Tuning a minibinder against an NlpC/P60 family protein

The starting design is an 80-residue minibinder that lays its first and third helices against a surface made mostly of loops. Its target is an NlpC/P60 family protein from Pseudomonadota, possibly a single domain of it.

Target sequence: MASIQVQLKLEDPRMPAYDRTAAAQYVNAHASVISTGHCAKFVRLAIERGGIMIDRTRDAKDYGQSLISAGFYEVNSAYLTKGDVVVIQPIASHPAGHMAMFDGRIWVSDFKQYHGFYPNQEYRTVQPPYKIYRHN

Starting binder: DQESTAEDAADDMVDLFKYLQALAGSMSEEQKAELDSLIYTGGGLKRAARRDRSSRRLRRRIRRLSEAGARLLESYERSQ

Folding the sequences together gives this model.
């Protein structure tokens, strides 16, 4: 049984898939109206509600490798899908960087972001590097 | 490092109200009046938060006004 499970995890359609709808619903439902300083936690919990476990890091800026190790892959911003995750590099005033999830209409972190994945005007002015990740 | 200040909260409130302003052309007169009231009150809170950036009292007031903005958005979405 154990060896069958190991062989089937990569090829078995019953291996955990990412429920992007559950993840997006979770992050949207738990978001505040204003930021609380917990963007990475909220996005991680949403990914976990979607059925994928990811390794934690101290700062949002470092989550890219955790996402890749969990089976996410990098995509470009032209074609977004529900459950996509952005990781944004720091600006001077926010050295931890930022994370958010696309819910199908807006980007959501610990709060709802109505002006794209950059969470506020300072980020939109500085435009630090970012990467967007997807999981099937 | 993760603690949100009154000034940070005011920036988030302003983003929400700018989003609502972009929708104002399709709002009812009641919704527009509520939006005008929110923007007026929000302006005062934003100015106060710049003077007293770490005030927990101001942050709570900004959060409550932002919650009223979110309720206005929900009302708008139901009416579409």
């Amino acid at each position: 049984m154990a060896s069958i499970q190991v062989q089937l995890k990569l090829e078995d359609p019953r291996m955990p898939a990412y429920d992007r709808t559950a993840a997006a619903q979770y992050v949207n439902a738990h978001a505040s109206v204003i930021s609380t300083g917990h963007c990475a936690k909220f996005v991680r919990l949403a990914i976990e509600r979607g059925g994928i476990m990811i390794d934690r890091t101290r700062d949002a800026k470092d989550y890219g490798q955790s996402l890749i190790s969990a089976g996410f892959y990098e995509v470009n911003s032209a074609y977004l899908t529900k459950g996509d995750v952005v990781v944004i590099q720091p600006i001077a005033s926010h050295p931890a960087g930022h994370m958010a999830m696309f819910d199908g209409r807006i980007w959501v972190s610990d709060f709802k972001q109505y002006h794209g994945f950059y969470p506020n005007q300072e980020y939109r002015t500085v435009q630090p590097p970012y990467k967007i990740y997807r999981h099937n | 490092d993760q603690e949100s200040t009154a000034e940070d909260a005011a920036d988030d409130m302003v983003d929400l109200f700018k989003y609502l302003q972009a929708l104002a052309g399709s709002m009812s007169e009641e919704q527009k009046a509520e939006l005008d009231s929110l923007i007026y009150t929000g302006g005062g809170l934003k100015r106060a938060a710049r003077r007293d950036r770490s005030s927990r009292r101001l942050r709570r007031r900004i959060r409550r006004l932002s919650e009223a903005g979110a309720r206005l958005l929900e009302s708008y979405e139901r009416s579409q």

All structures and changes in binding described here are computed predictions, with no laboratory measurement behind them.

On binder helix 1, D12 lies against target I34 and F111 and hydrogen-bonds to S35, while D15 meets target H115 and R124. Binder L16, Y19 and L73 gather around target Y114. On helix 3, R63, S66 and E67 cover target S32 to I34, and binder S4 and R59 both hydrogen-bond to the backbone of target S35. Each trial mutates the best design so far, called the parent sequence, and is compared with it.

What does D15N/A70G do to the starting design? The modelled interaction gets much weaker. Binder D15 forms a salt bridge with target R124 and a backbone hydrogen bond to H115. Neutral asparagine loses both, though it rests against Y114 and H115, and binder D12 lets go of target I34 and S35. Glycine at 70 gives up a faint touch on target V33 and may loosen helix 3, so either mutation could be responsible.

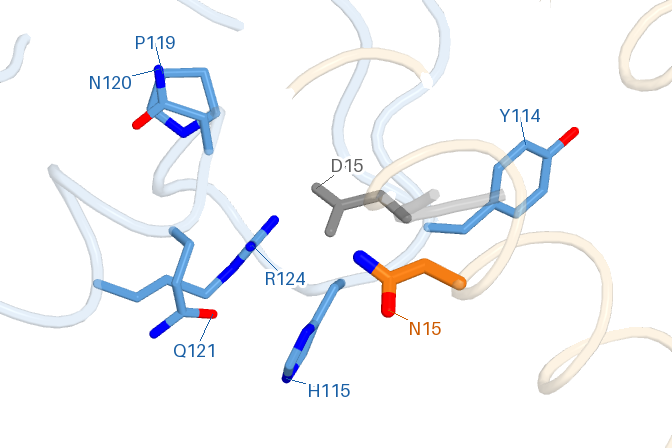
D15N is shown with the old side chain in gray, the new one in orange, and target residues including Y114, H115 and R124 in blue. Here and below, any dashes link polar atoms that lie close in one sampled model; the text goes by what most predictions agree on, which may be fewer bonds.

What happens when R63A shortens a side chain on helix 3? Predicted binding is essentially unchanged, and the parent sequence stays. The arginine hydrogen-bonds to target S32 and leans on I34, whereas alanine only grazes V33 and I34. The arginine's contacts therefore appear dispensable.

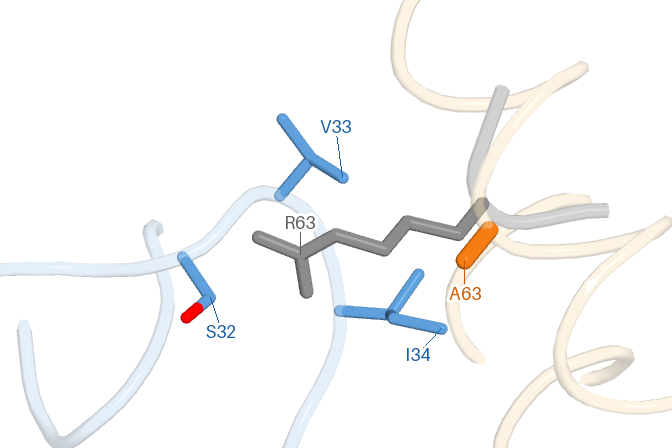
R63A is shown beside target S32, V33 and I34.

Does E7L, which trades an acid for a hydrophobic residue on helix 1, make a difference? The prediction stays about level, so it is not kept. Neither glutamate nor leucine makes lasting contact with the target from here.

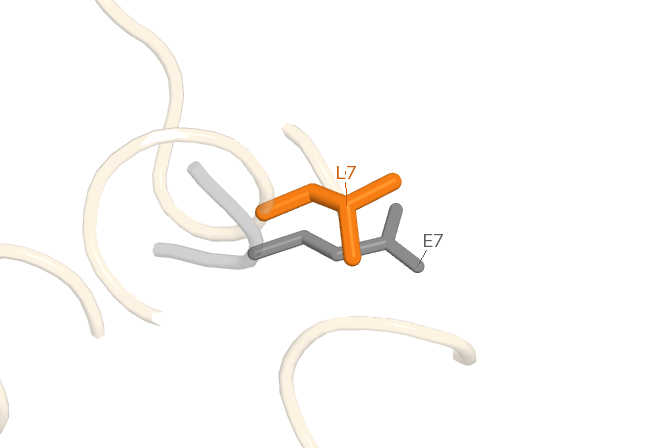
E7L is shown with no target residue close enough to draw.

And what about the beta-branched alternative, E7I? Predicted binding is again about the same, and E7 remains. Isoleucine also finds no steady partner, which suggests that position 7 lies outside the interface.

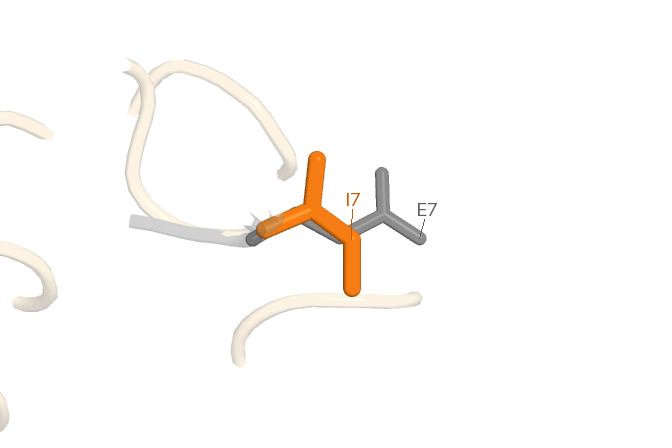
E7I is shown with no target residue within drawing range.

How does Q2A/L16Y fare? It is a poorer predicted binder and is dropped. Position 2, in the binder's N-terminal loop, only skims the target before and after. Tyrosine at 16 keeps leucine's contact with target Y114, but binder D12 loses a hydrogen bond to target S35 and its contact with F111, and binder E67 leaves target V33. The larger ring may nudge the helices, although its effect is not isolated.

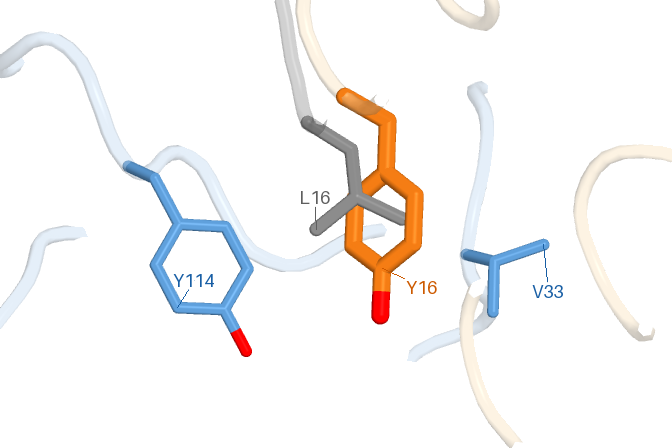
L16Y is shown with target V33 and Y114.

What follows from L16M/R59S? The pair is expected to reduce affinity sharply and is discarded. Methionine still sits against target Y114, but serine at 59 on helix 3 loses arginine's hydrogen bond to the target S35 backbone. New links from binder Y19 and E77 to target R105 do not compensate. The lost reach of arginine is a plausible cause, though methionine may contribute.

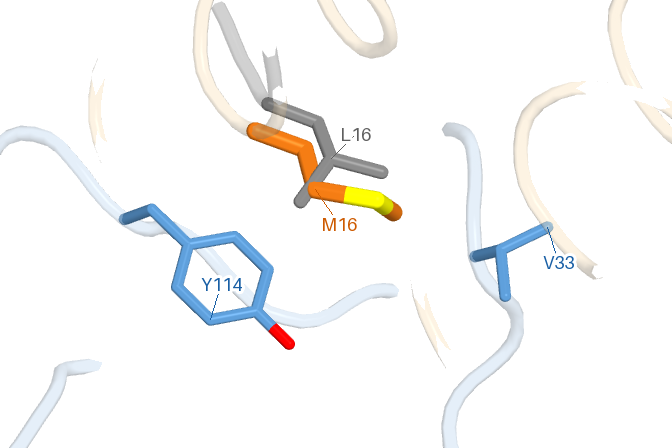
L16M is shown with target V33 and Y114.

Does Q2S alone change anything? Predicted binding holds about steady, and Q2 stays. Glutamine brushes target T36, G37 and H38, and serine still brushes T36 and G37. Such glancing contacts probably contribute little.

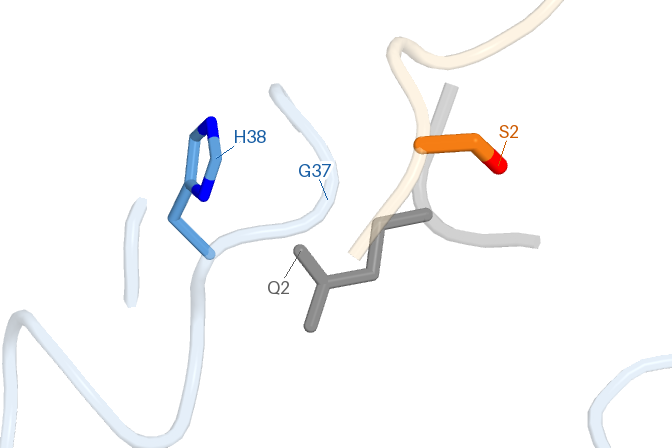
Q2S is shown near target G37 and H38.

What is the effect of removing a positive charge from helix 1 with K18Q? The design comes out behind in the prediction, so the lysine stays. Both side chains make only marginal contact with target H115, and the contacts do not explain the loss.

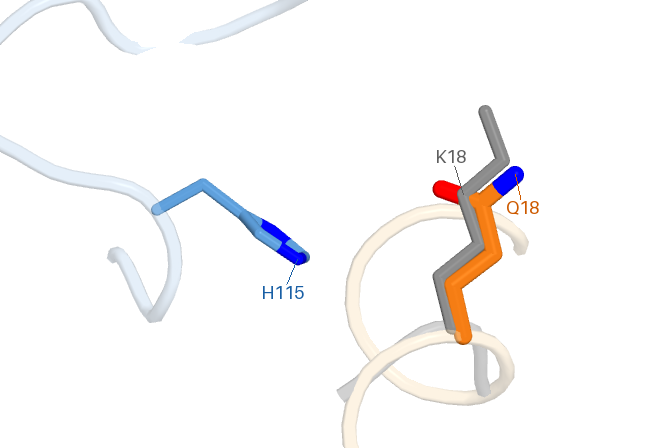
K18Q is shown beside target H115.

What if L73D puts an acid on helix 3? Predicted binding is greatly reduced, and L73 is retained. Leucine lies against target Y114, while aspartate leaves that ring for a salt bridge with target R105. Binder D12 also loses a hydrogen bond to target S35. Nonpolar cover for Y114 seems to be worth more than the new charge pair.

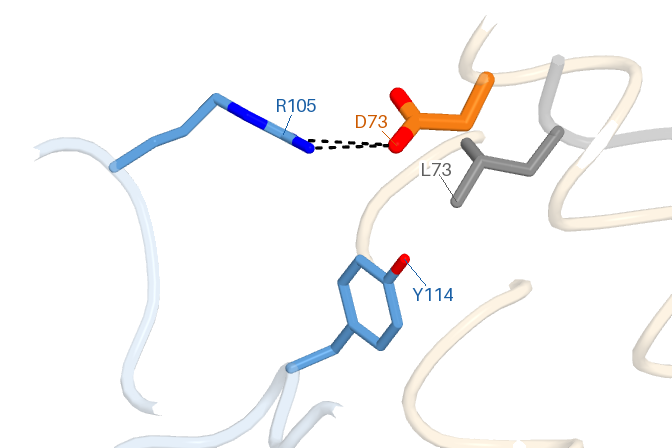
L73D is shown with target R105 and Y114.

How does D1F/D15N compare with the parent sequence? The modelled interaction gets weaker, and neither mutation is kept. Binder position 1 has no stable contact in either form. The binder shifts on the target, and N15 hydrogen-bonds to target H115 but lacks the salt bridge to R124. Both designs carrying D15N fall behind, which points to a role for that charge, although neither tests it alone.

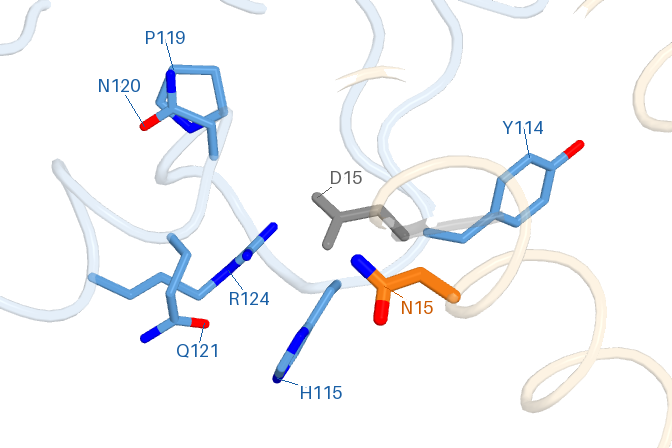
D15N is shown among target residues including Y114, H115 and R124.

What happens when A9Y places a large ring on helix 1? The result is a much poorer predicted binder, so A9 remains. Tyrosine turns alanine's light touch on target I34 into full contact, but binder D12 and R59 each lose a hydrogen bond to target S35. The added bulk probably disturbs the polar contacts next door.

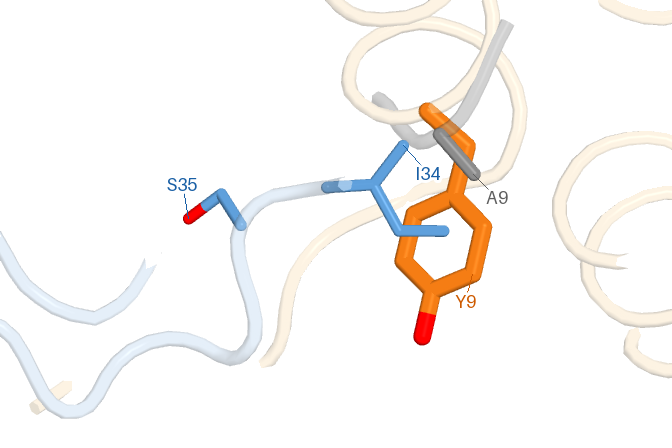
A9Y is shown next to target I34 and S35.

What comes of removing a hydroxyl from helix 3 with S66A? Predicted binding is improved, and this becomes the parent sequence. Both residues rest against target V33, so the contacts alone do not explain the gain. Alanine favors a helix and suits a nonpolar neighbor, which may help in this particular background.

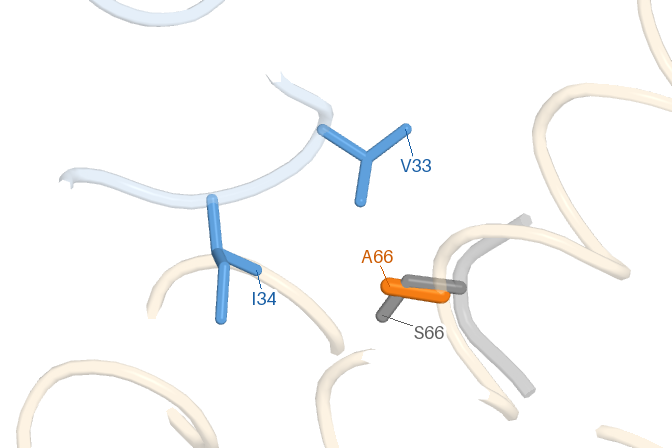
S66A is shown with target V33 and I34.

How does the new parent sequence respond to D1N/D8E? The modelled interaction gets stronger, and both mutations are carried forward. On helix 1, D8 hardly reaches target H94, whereas the longer glutamate hydrogen-bonds to it, despite approaching the like charge of target E122. Binder N1 begins to graze target G37 and H38, and binder A9 and R59 settle against target I34. The bond to H94 is an attractive explanation, but this trial cannot separate the two mutations.

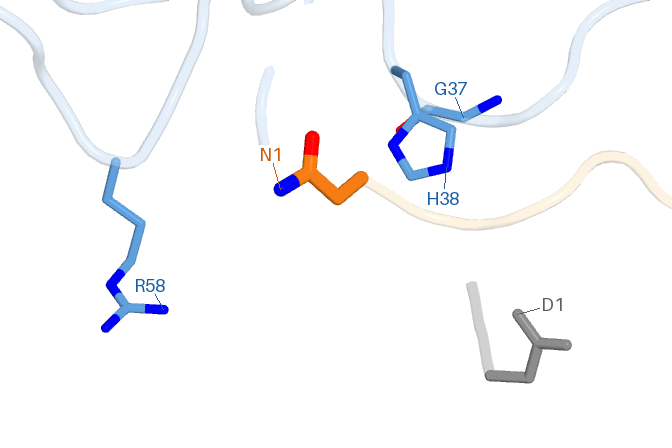
D1N is shown near target G37, H38 and R58, with the old binder laid onto the new pose.

Where does Q2A/D12Y leave the design? It comes out far behind in the prediction and is set aside. Binder position 2 remains peripheral. Tyrosine at 12 spreads over target I34, S35, F111 and N120, but gives up aspartate's hydrogen bond to the S35 backbone. That loss is the likelier cause, though Q2A comes with it.

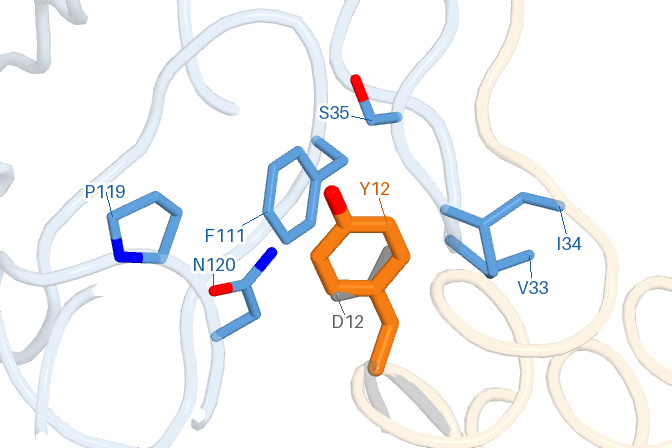
D12Y is shown among target residues including I34, S35, F111 and N120.

What about D12E at the same position? It is expected to enhance affinity and joins the parent sequence. Glutamate keeps the hydrogen bond to the target S35 backbone and the contacts with I34 and F111, and now also lies against S35. Binder E3 and E8 gain contact with target T36 and H94, respectively. The extra methylene seems to improve the fit while preserving the carboxylate.

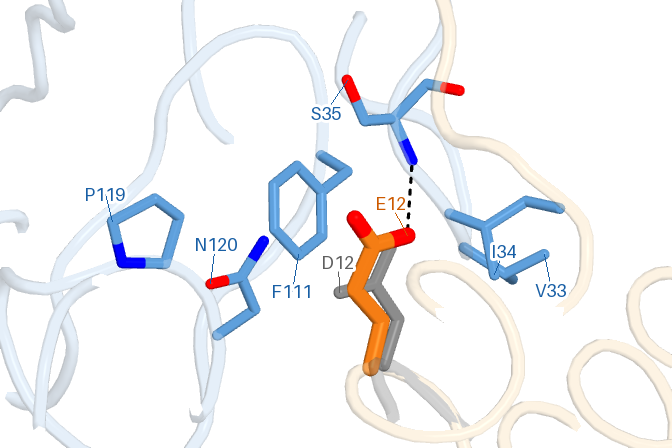
D12E is shown with target residues including I34, S35 and F111.

What does reversing an earlier mutation with N1D do? Predicted binding is about unchanged, so N1 stays. Asparagine now rests on target G37. Aspartate adds contact with H38 and C39 and hydrogen-bonds to their backbones, to no evident benefit, perhaps because a chain end is mobile. This suggests that D8E supplied the earlier gain from D1N/D8E.

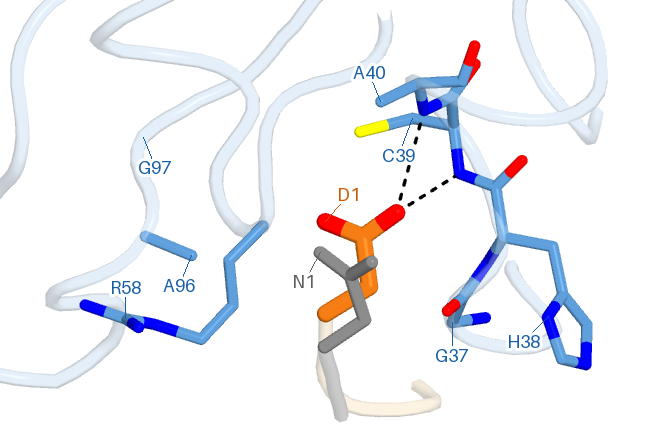
N1D is shown near target residues including G37, H38 and C39.

And if A66S restores the original serine? The design comes out roughly even in the prediction, and A66 is retained. Serine touches target V33 as alanine does, and binder S4 gains a backbone-to-backbone hydrogen bond with target S35. Alanine's earlier advantage apparently depends on the surrounding sequence, since either small residue serves here.

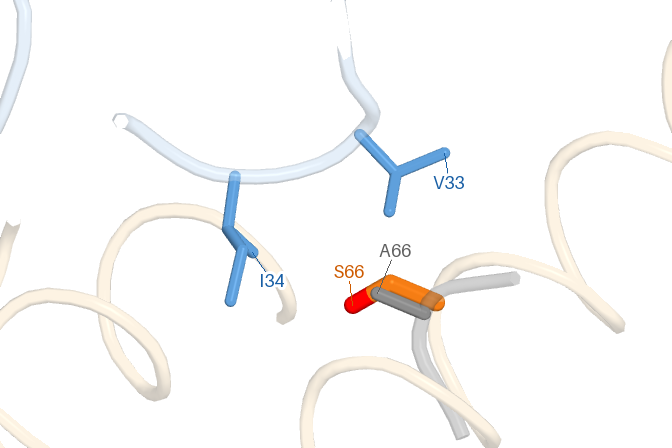
A66S is shown with target V33 and I34.

How does a long, charged side chain fare there, in A66K? The modelled interaction gets far weaker, and the mutation is rejected. Lysine loses alanine's contact with target V33 and finds no stable replacement. The binder shifts, with S4 losing its hydrogen bond to target S35 and E12 no longer lying against that residue. Lysine is probably too large, or too costly to bury, beside V33.

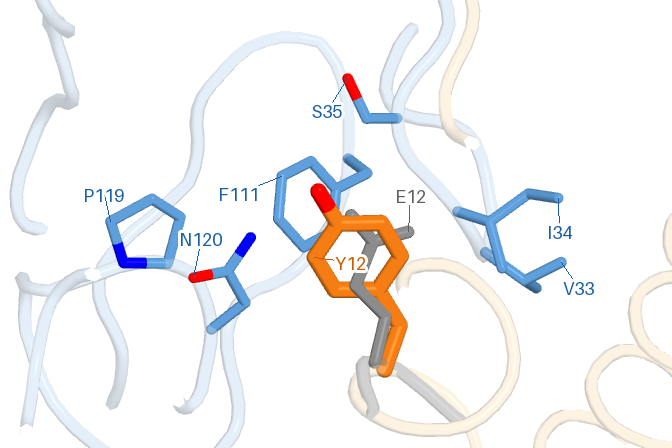
E12Y is shown among target residues including I34, S35, F111, P119 and N120.

That A66K trial is preceded by another on the same parent sequence: what does E12Y do alone? Predicted binding is greatly reduced, so E12 stays. Tyrosine keeps contact with target I34, S35 and F111 and adds P119 and N120, but loses the hydrogen bond to the S35 backbone. Binder E3 and E8 also stop lying against target T36 and H94. Tyrosine at 12 is thus enough to cause a large predicted loss, and, as with lysine at 66, a bigger side chain comes with a disturbed hold on S35.

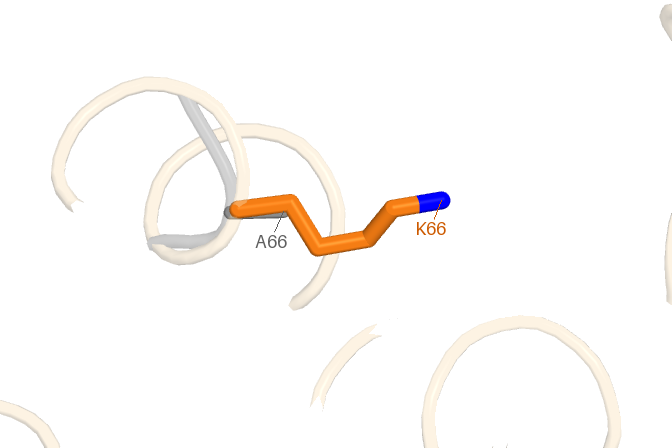
A66K is shown with the old binder laid onto the new pose and no target residue close enough to draw.

The best design overall carries D1N/D8E/D12E/S66A. It is a far better predicted binder than the starting design, and its interface is modelled with confidence.

Final binder: NQESTAEEAADEMVDLFKYLQALAGSMSEEQKAELDSLIYTGGGLKRAARRDRSSRRLRRRIRRLAEAGARLLESYERSQ

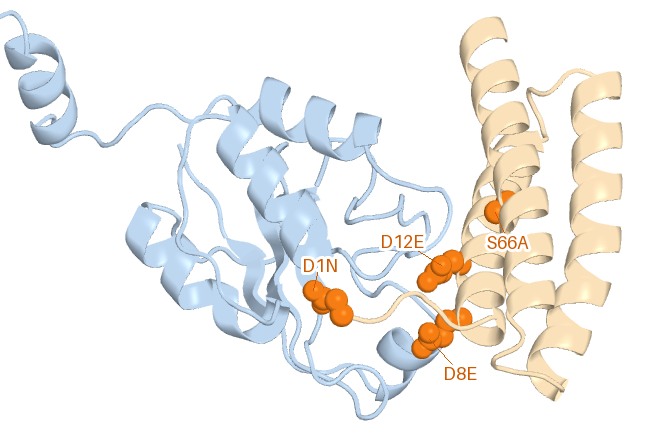
The whole final complex is shown with the target in pale blue, the binder in pale orange, and side chains that differ from the start as orange spheres.

The predictions favor a binder that holds the target loop from V33 to S35 and also covers Y114. At binder position 12 they favor an acid that hydrogen-bonds to the S35 backbone, with glutamate ahead of aspartate, supported by binder S4 and R59. Glutamate at 8 reaches target H94 and aspartate at 15 pairs with target R124, although the evidence for positions 8, 15 and 59 comes from paired mutations. Around target Y114, the favored design keeps the nonpolar surfaces of binder L16, Y19 and L73, with the clearest evidence for L73.

Small side chains suit the positions facing target I34 and V33: alanine at binder position 9, and alanine or serine at 66. Binder positions 1, 2, 7 and 63 tolerate the single mutations tried, while lysine at 18 is preferred to glutamine for no visible reason. The changes to avoid are tyrosine at 9 or 12, lysine at 66 and aspartate at 73. In these predictions, extra contact from a bulky ring does not make up for a disrupted hold on target S35.